# Nanobody substitutions at the surface of ribosomal protein uL29

The target was large ribosomal subunit protein uL29 from Chloroflexota: MSKLNDRRKEISELSAGEAQNQVKELRLKLFQLRLQQQRGEVKNSRVFAQTRKDIARLLHRLTVLENEQ

The starting nanobody, numbered sequentially rather than by an antibody scheme, was: QVQLQESGGGLVQAGGSLRLSCTTSGFIGSGAIISWFRQAPGEEREFVGAIRISSGRTDYADSVEGRFTISRDNAKNTFYLQMNSLKTEDTAVYYCARIVAIFIGDLYPDDVDVWGQGTQVTVSS

Predicted structure:
Amino acid sequence: MSKLNDRRKEISELSAGEAQNQVKELRLKLFQLRLQQQRGEVKNSRVFAQTRKDIARLLHRLTVLENEQ
Amino acid sequence: QVQLQESGGGLVQAGGSLRLSCTTSGFIGSGAIISWFRQAPGEEREFVGAIRISSGRTDYADSVEGRFTISRDNAKNTFYLQMNSLKTEDTAVYYCARIVAIFIGDLYPDDVDVWGQGTQVTVSS
Repeated sequence: MSKLNDRRKEISELSAGEAQNQVKELRLKLFQLRLQQQRGEVKNSRVFAQTRKDIARLLHRLTVLENEQ
Repeated sequence: QVQLQESGGGLVQAGGSLRLSCTTSGFIGSGAIISWFRQAPGEEREFVGAIRISSGRTDYADSVEGRFTISRDNAKNTFYLQMNSLKTEDTAVYYCARIVAIFIGDLYPDDVDVWGQGTQVTVSS
């Protein structure tokens, strides 16, 4: 619970520009992780799952910011 | 493409201090975290501390909390690890690393997308 709350707090402090940049960076990371998985090189599925969840949280953050305008 | 270069390692007596530098080149990304890891002989790389570039928020491993401080020189894209009250168990190769993640806590070597080459720190008794 505290780790999820810490992530929510970090996300709530992001500007729209910062969130957009993070989504871009995490999508590239996710692509690289998928290439590693196809080659049988994935060492820790935690990073894959967490990266996907973080992208979803950021996209939600962007929706919230859009609605506050 | 990001490249990271550590410097400032050396030999120091226990109780002493040392400052490591990580010079960055290329695009770091405003969503990035710069982290320090270390590897003692026969051990795996372990987390030391991290700083989120956008906010300056830091986090540290329990074993170094209160003794090590991470800071940034914004004008030069250089990150520092100030190590005080050094102990012989701090002897290791120290690595600068780039990570893209939302949460600065709970960082592991598998999270790293770019490693530096490392700098040796040796703490003598």

The site spanned the target's helices and adjoining loops, combining hydrophobic residues (I11, L26, L58) with acidic (E10, E25) and basic ones (K29, R46). All structures and outcomes came from computational prediction, and none was measured in an experiment. Each mutant was compared with the template, the best design up to that point.

## I102P and Y108R

In CDR3, I102 rested against target I11, D54 and L58, and Y108 against target R46. With proline and arginine in their places, predicted affinity was essentially unchanged, and the template was kept. Proline lost the L58 contact, while arginine stayed against R46 despite their shared charge.

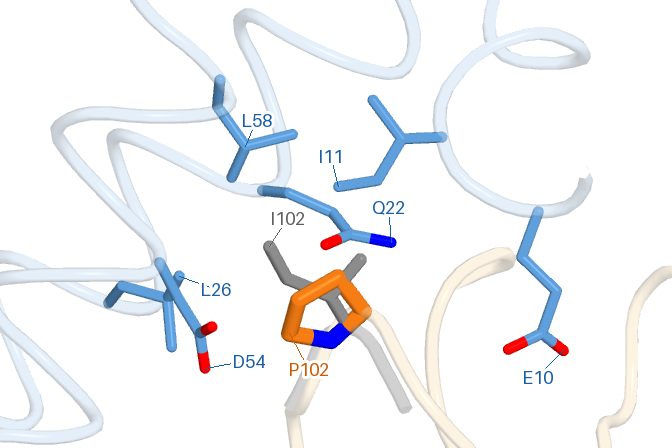
I102P near target I11, D54 and L58, with the old side chain gray, the new one orange and target residues blue. Here and below, any dashes link polar atoms that lie close in one sampled model; a bond that most other predictions lack is treated as absent in the text.

## I102V and D110N

Valine shortened the same isoleucine, and asparagine neutralized CDR3's D110, which touched target N44. This mutant ranked worse. It could not be placed reliably on the target, so contacts offered no explanation.

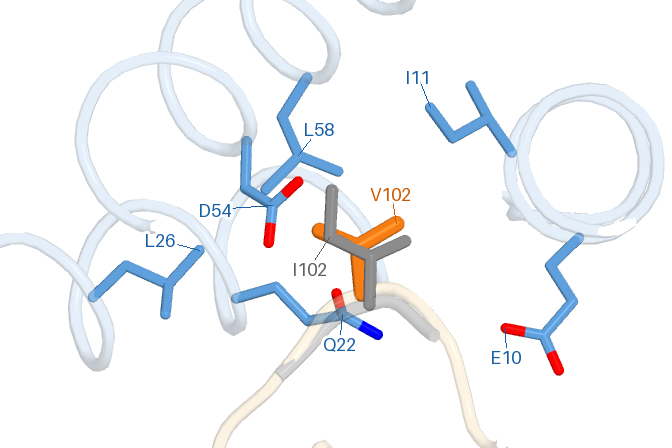
I102V among target I11, L26, D54 and L58.

## G29S

Serine replaced G29 of CDR1, which only grazed target E25. Predicted affinity increased, and the mutant became the template. The serine formed a hydrogen bond to E25, the likely source of the gain. Elsewhere, binder D113 gained a salt bridge to target K29, while binder R98 lost its bridge to E25.

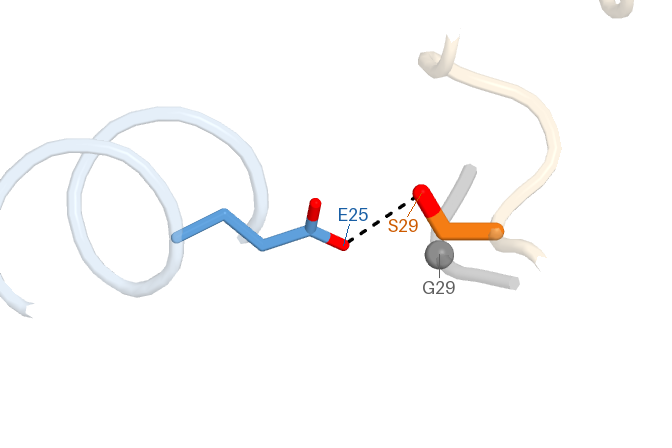
G29S beside target E25.

## V100E, F103K and D111Y

These substitutions altered CDR3's V100, which lay against target E25 and L26; F103, against target D6 and R7; and D111, salt-bridged to target R46. The mutant was a far poorer predicted binder, with no dependable binding geometry. Charging two hydrophobic positions and removing an acid could each have contributed.

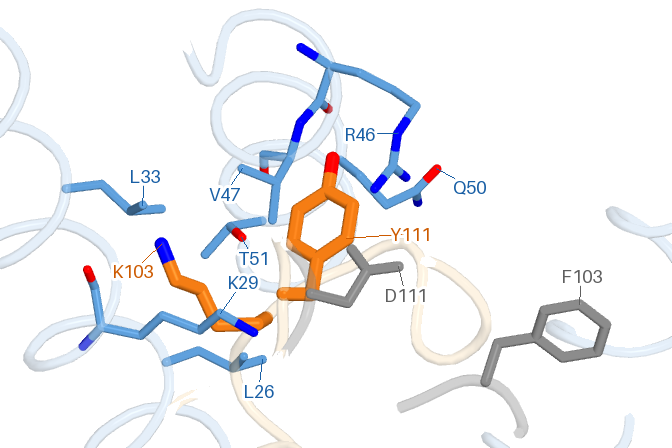
F103K and D111Y laid onto the template's pose, with target K29, R46 and Q50.

## D111W

Tryptophan replaced binder D111, which paired with target R46 and made a backbone hydrogen bond to target K29. The change was predicted to weaken binding. In a shifted pose, tryptophan kept the backbone bond and reached target V47 and Q50, but this packing apparently could not repay the lost salt bridge.

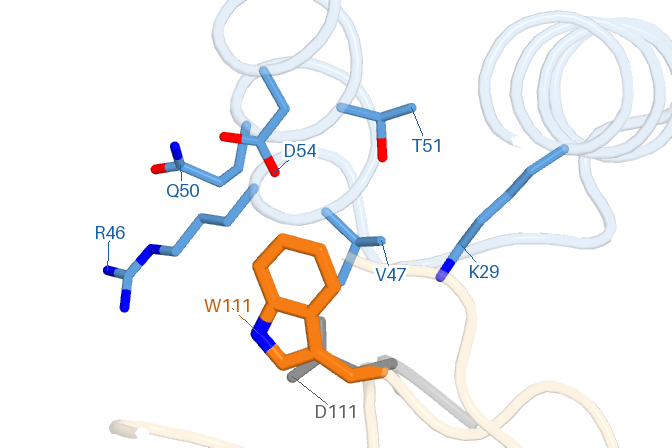
D111W with target K29, R46, V47 and Q50.

## F103L, Y108G and D113R

In CDR3, this mutant removed the rings of F103 (against target D6 and R7) and Y108 (against target R46), and reversed the charge of D113, the partner of target K29. It ranked worse. Its position on the target was uncertain, leaving lost packing and charge repulsion as unconfirmed causes.

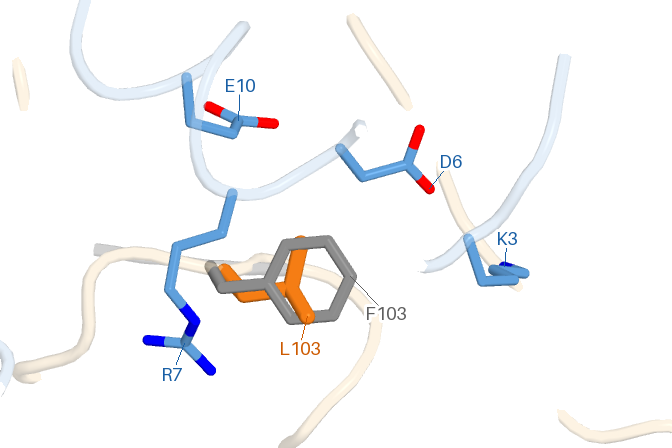
F103L near target D6, R7 and E10.

## D111T

Binder D111, the partner of target R46, became a small, neutral threonine. Predicted affinity decreased, and no trustworthy pose emerged. Together with the tryptophan result, this suggested that the negative charge mattered here.

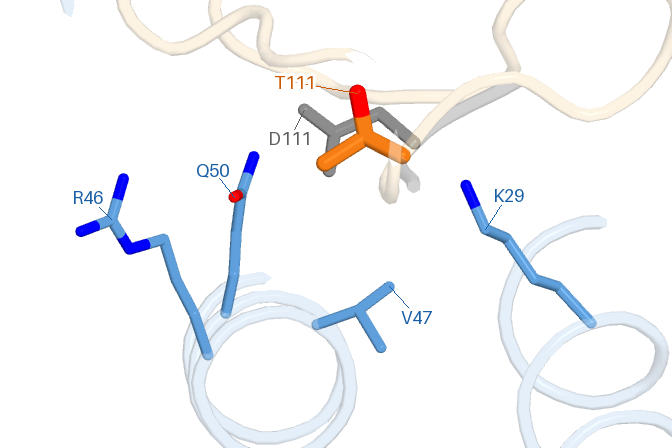
D111T near target K29 and R46.

## S29G, G31S and I104V

Binder S29, hydrogen-bonded to target E25, reverted to glycine. Serine replaced G31, which had a backbone hydrogen bond to target Q22, and valine replaced CDR3's I104, which skimmed target E10. The mutant was a far better predicted binder and became the template.

The pose shifted, with binder S30 and S31 both hydrogen-bonding to E25. Binder V104 and I33 settled against target L4, and V104 made a backbone hydrogen bond to target N5. Either region could have driven the gain, since no substitution was isolated.

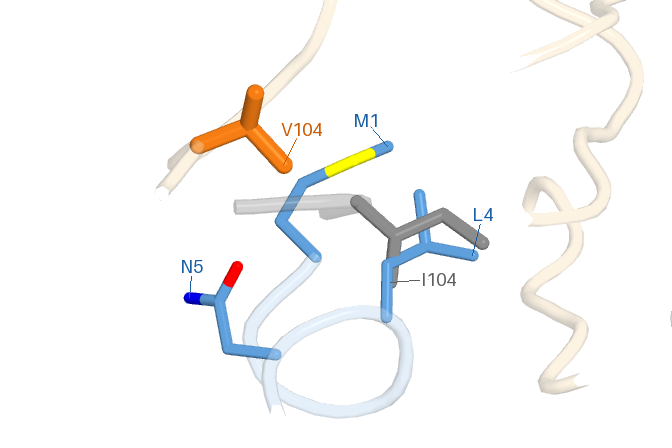
I104V near target L4 and N5, with the old binder laid onto the new pose.

## S30Y and Y108R

Tyrosine replaced binder S30, hydrogen-bonded to target E25, and arginine replaced Y108, beside target R46. The pair was predicted to strengthen binding and was carried forward. Y30 kept the backbone bond and spread across target N21, Q22 and E25. R108 stayed against R46, which gained a salt bridge from binder D110. The broader CDR1 packing plausibly helped, although the two effects were not separated.

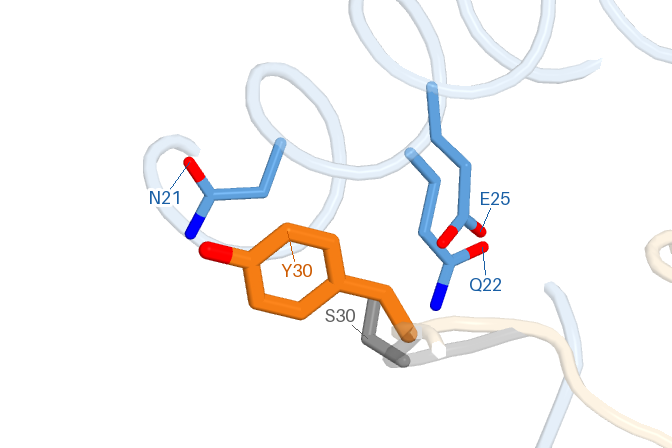
S30Y with target N21, Q22 and E25.

## A50I

In CDR2, A50 touched target L4 and was enlarged to isoleucine. Predicted affinity decreased sharply. The isoleucine made no lasting target contact, and binder I33 and R57 also lost hold of L4. The extra bulk probably crowded the space that received this leucine.

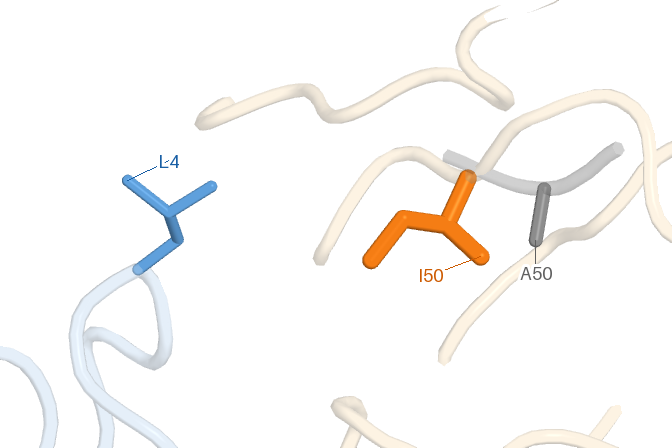
A50I beside target L4.

## Y30F

Phenylalanine removed the hydroxyl of binder Y30, which covered target N21, Q22 and E25. The result was a poorer predicted binder. The residue retained N21 and E25 but lost Q22, suggesting that the hydroxyl helped seat the ring on this polar helix face.

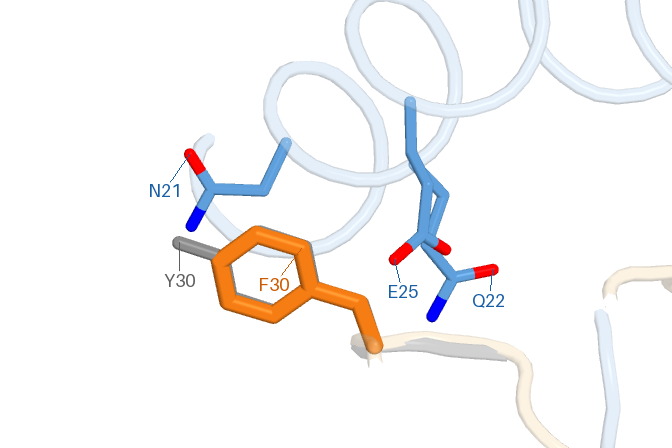
Y30F with target N21, Q22 and E25.

## R108N, D110E and D111S

All three substituted CDR3 residues had contacted target R46, the aspartates through salt bridges. The mutant ranked worse. N108 and S111 made no persistent contacts, and E110 held only target N44. Disengagement from R46 was the likely cost.

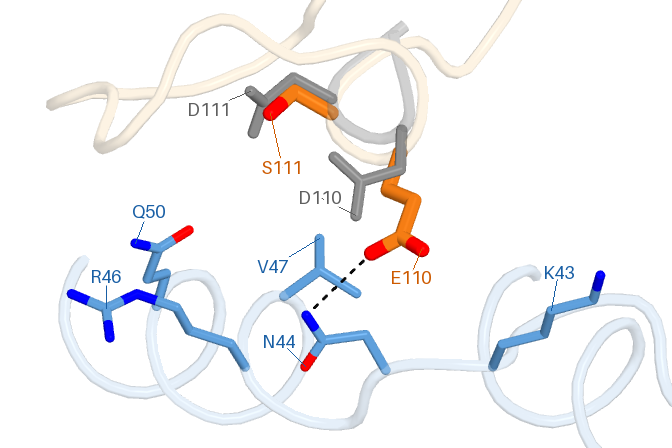
D110E and D111S near target N44 and R46.

## S31N and I102L

Asparagine replaced binder S31, which touched target Q22 and hydrogen-bonded to E25. Leucine replaced binder I102, nestled among target E10, I11, L26, D54 and L58. Predicted affinity decreased. In a shifted pose, N31 traded E25 for the backbone of target E18, while L102 gained target R57 but lost E10, I11 and L26. Either loss could have been responsible.

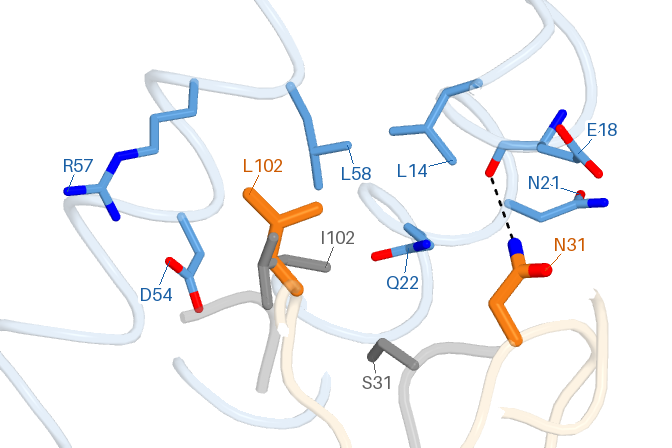
I102L and S31N with target E18, Q22, D54 and L58.

## F27N and D113E

CDR1's F27, in marginal contact with target E25, became asparagine, and binder D113, paired with target K29, became glutamate. This mutant ranked far worse. The salt bridge survived, but N27 had no stable contact, and binder Y30 lost its packing against target N21 and E25. The phenylalanine may have supported the shape of CDR1, though an effect of the longer acid could not be excluded.

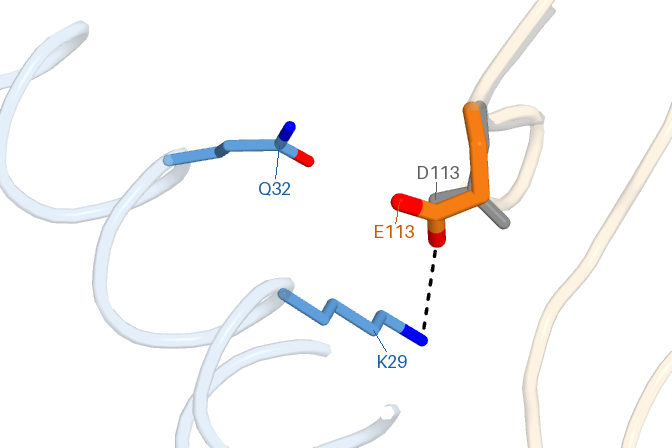
D113E near target K29 and Q32.

## I99S and I102L

Serine replaced CDR3's I99, which had no consistent target contact, and leucine again replaced I102 at the target's hydrophobic patch. Together they were predicted to weaken binding greatly. The pose moved, L102 again missed target I11 and L26, and binder I33 and A50 left target L4. I99 may have braced the loop internally, but the contacts did not establish this.

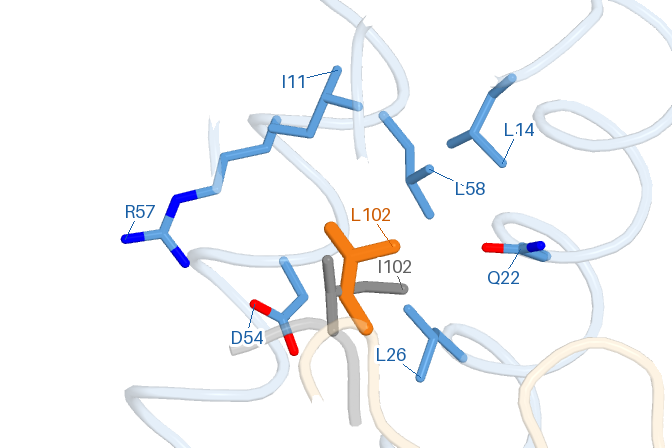
I102L among target I11, L26, D54 and L58.

## I102P, V104I and L107P

In CDR3, prolines replaced I102, at the hydrophobic patch, and L107, which brushed target L4. V104, which engaged target L4 and N5, reverted to isoleucine. Predicted affinity decreased steeply. P102 lost target I11 and L58, I104 left L4 and N5, and P107 made no lasting contact. I102P had been tolerated alongside Y108R in the starting design, so the cost probably depended on the newer pose or the accompanying substitutions.

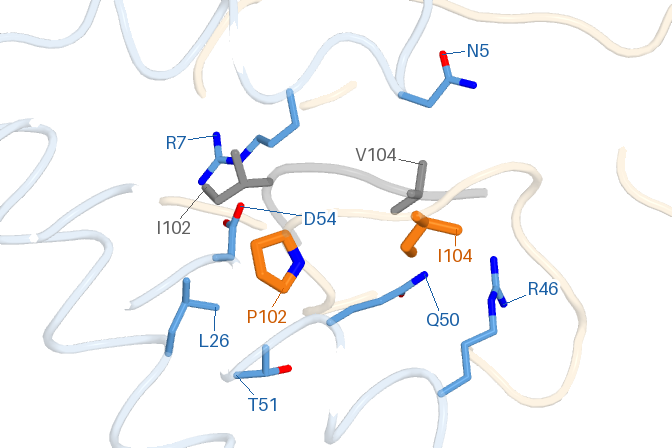
I102P and V104I with target N5, L26, T51 and D54.

## The resulting design and the target's preferences

The best design was the mutant that added S30Y and Y108R, retaining G31S and I104V. It ranked far better than the start and had a confidently predicted interface.

Its sequence was: QVQLQESGGGLVQAGGSLRLSCTTSGFIGYSAIISWFRQAPGEEREFVGAIRISSGRTDYADSVEGRFTISRDNAKNTFYLQMNSLKTEDTAVYYCARIVAIFVGDLRPDDVDVWGQGTQVTVSS

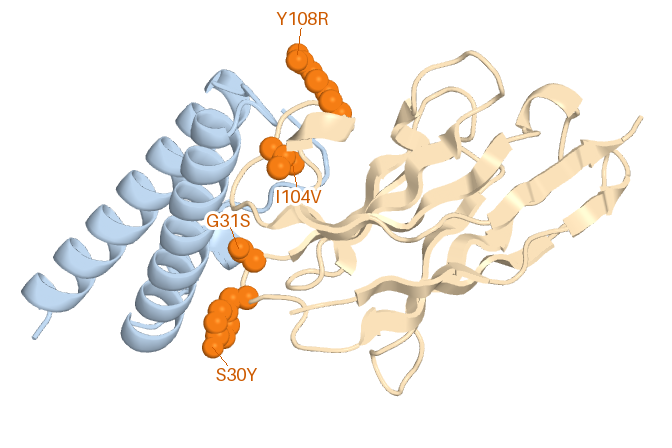
The final complex, with the target pale blue, the binder pale orange and side chains differing from the start as orange spheres.

The predictions favored a hydrophobic CDR3 center, with isoleucine at 102 reaching target I11, L26 and L58, and F103 beside it. Target L4 was best received by binder I33, V104 and a small residue at 50. In CDR1, tyrosine at 30 and serine at 31 suited the polar surface around target Q22 and E25. Complementary charges completed the interface: binder R52 faced target E10, D110 and D111 faced target R46, and D113 faced target K29.

Single substitutions argued against adding bulk at binder position 50, removing the hydroxyl of Y30 or losing the acid at 111. With less certainty, because they appeared only in combinations, the predictions also disfavored leucine at 102, charges at 100 and 103, and polar replacements for F27 and I99, even though those two made little direct contact with the target.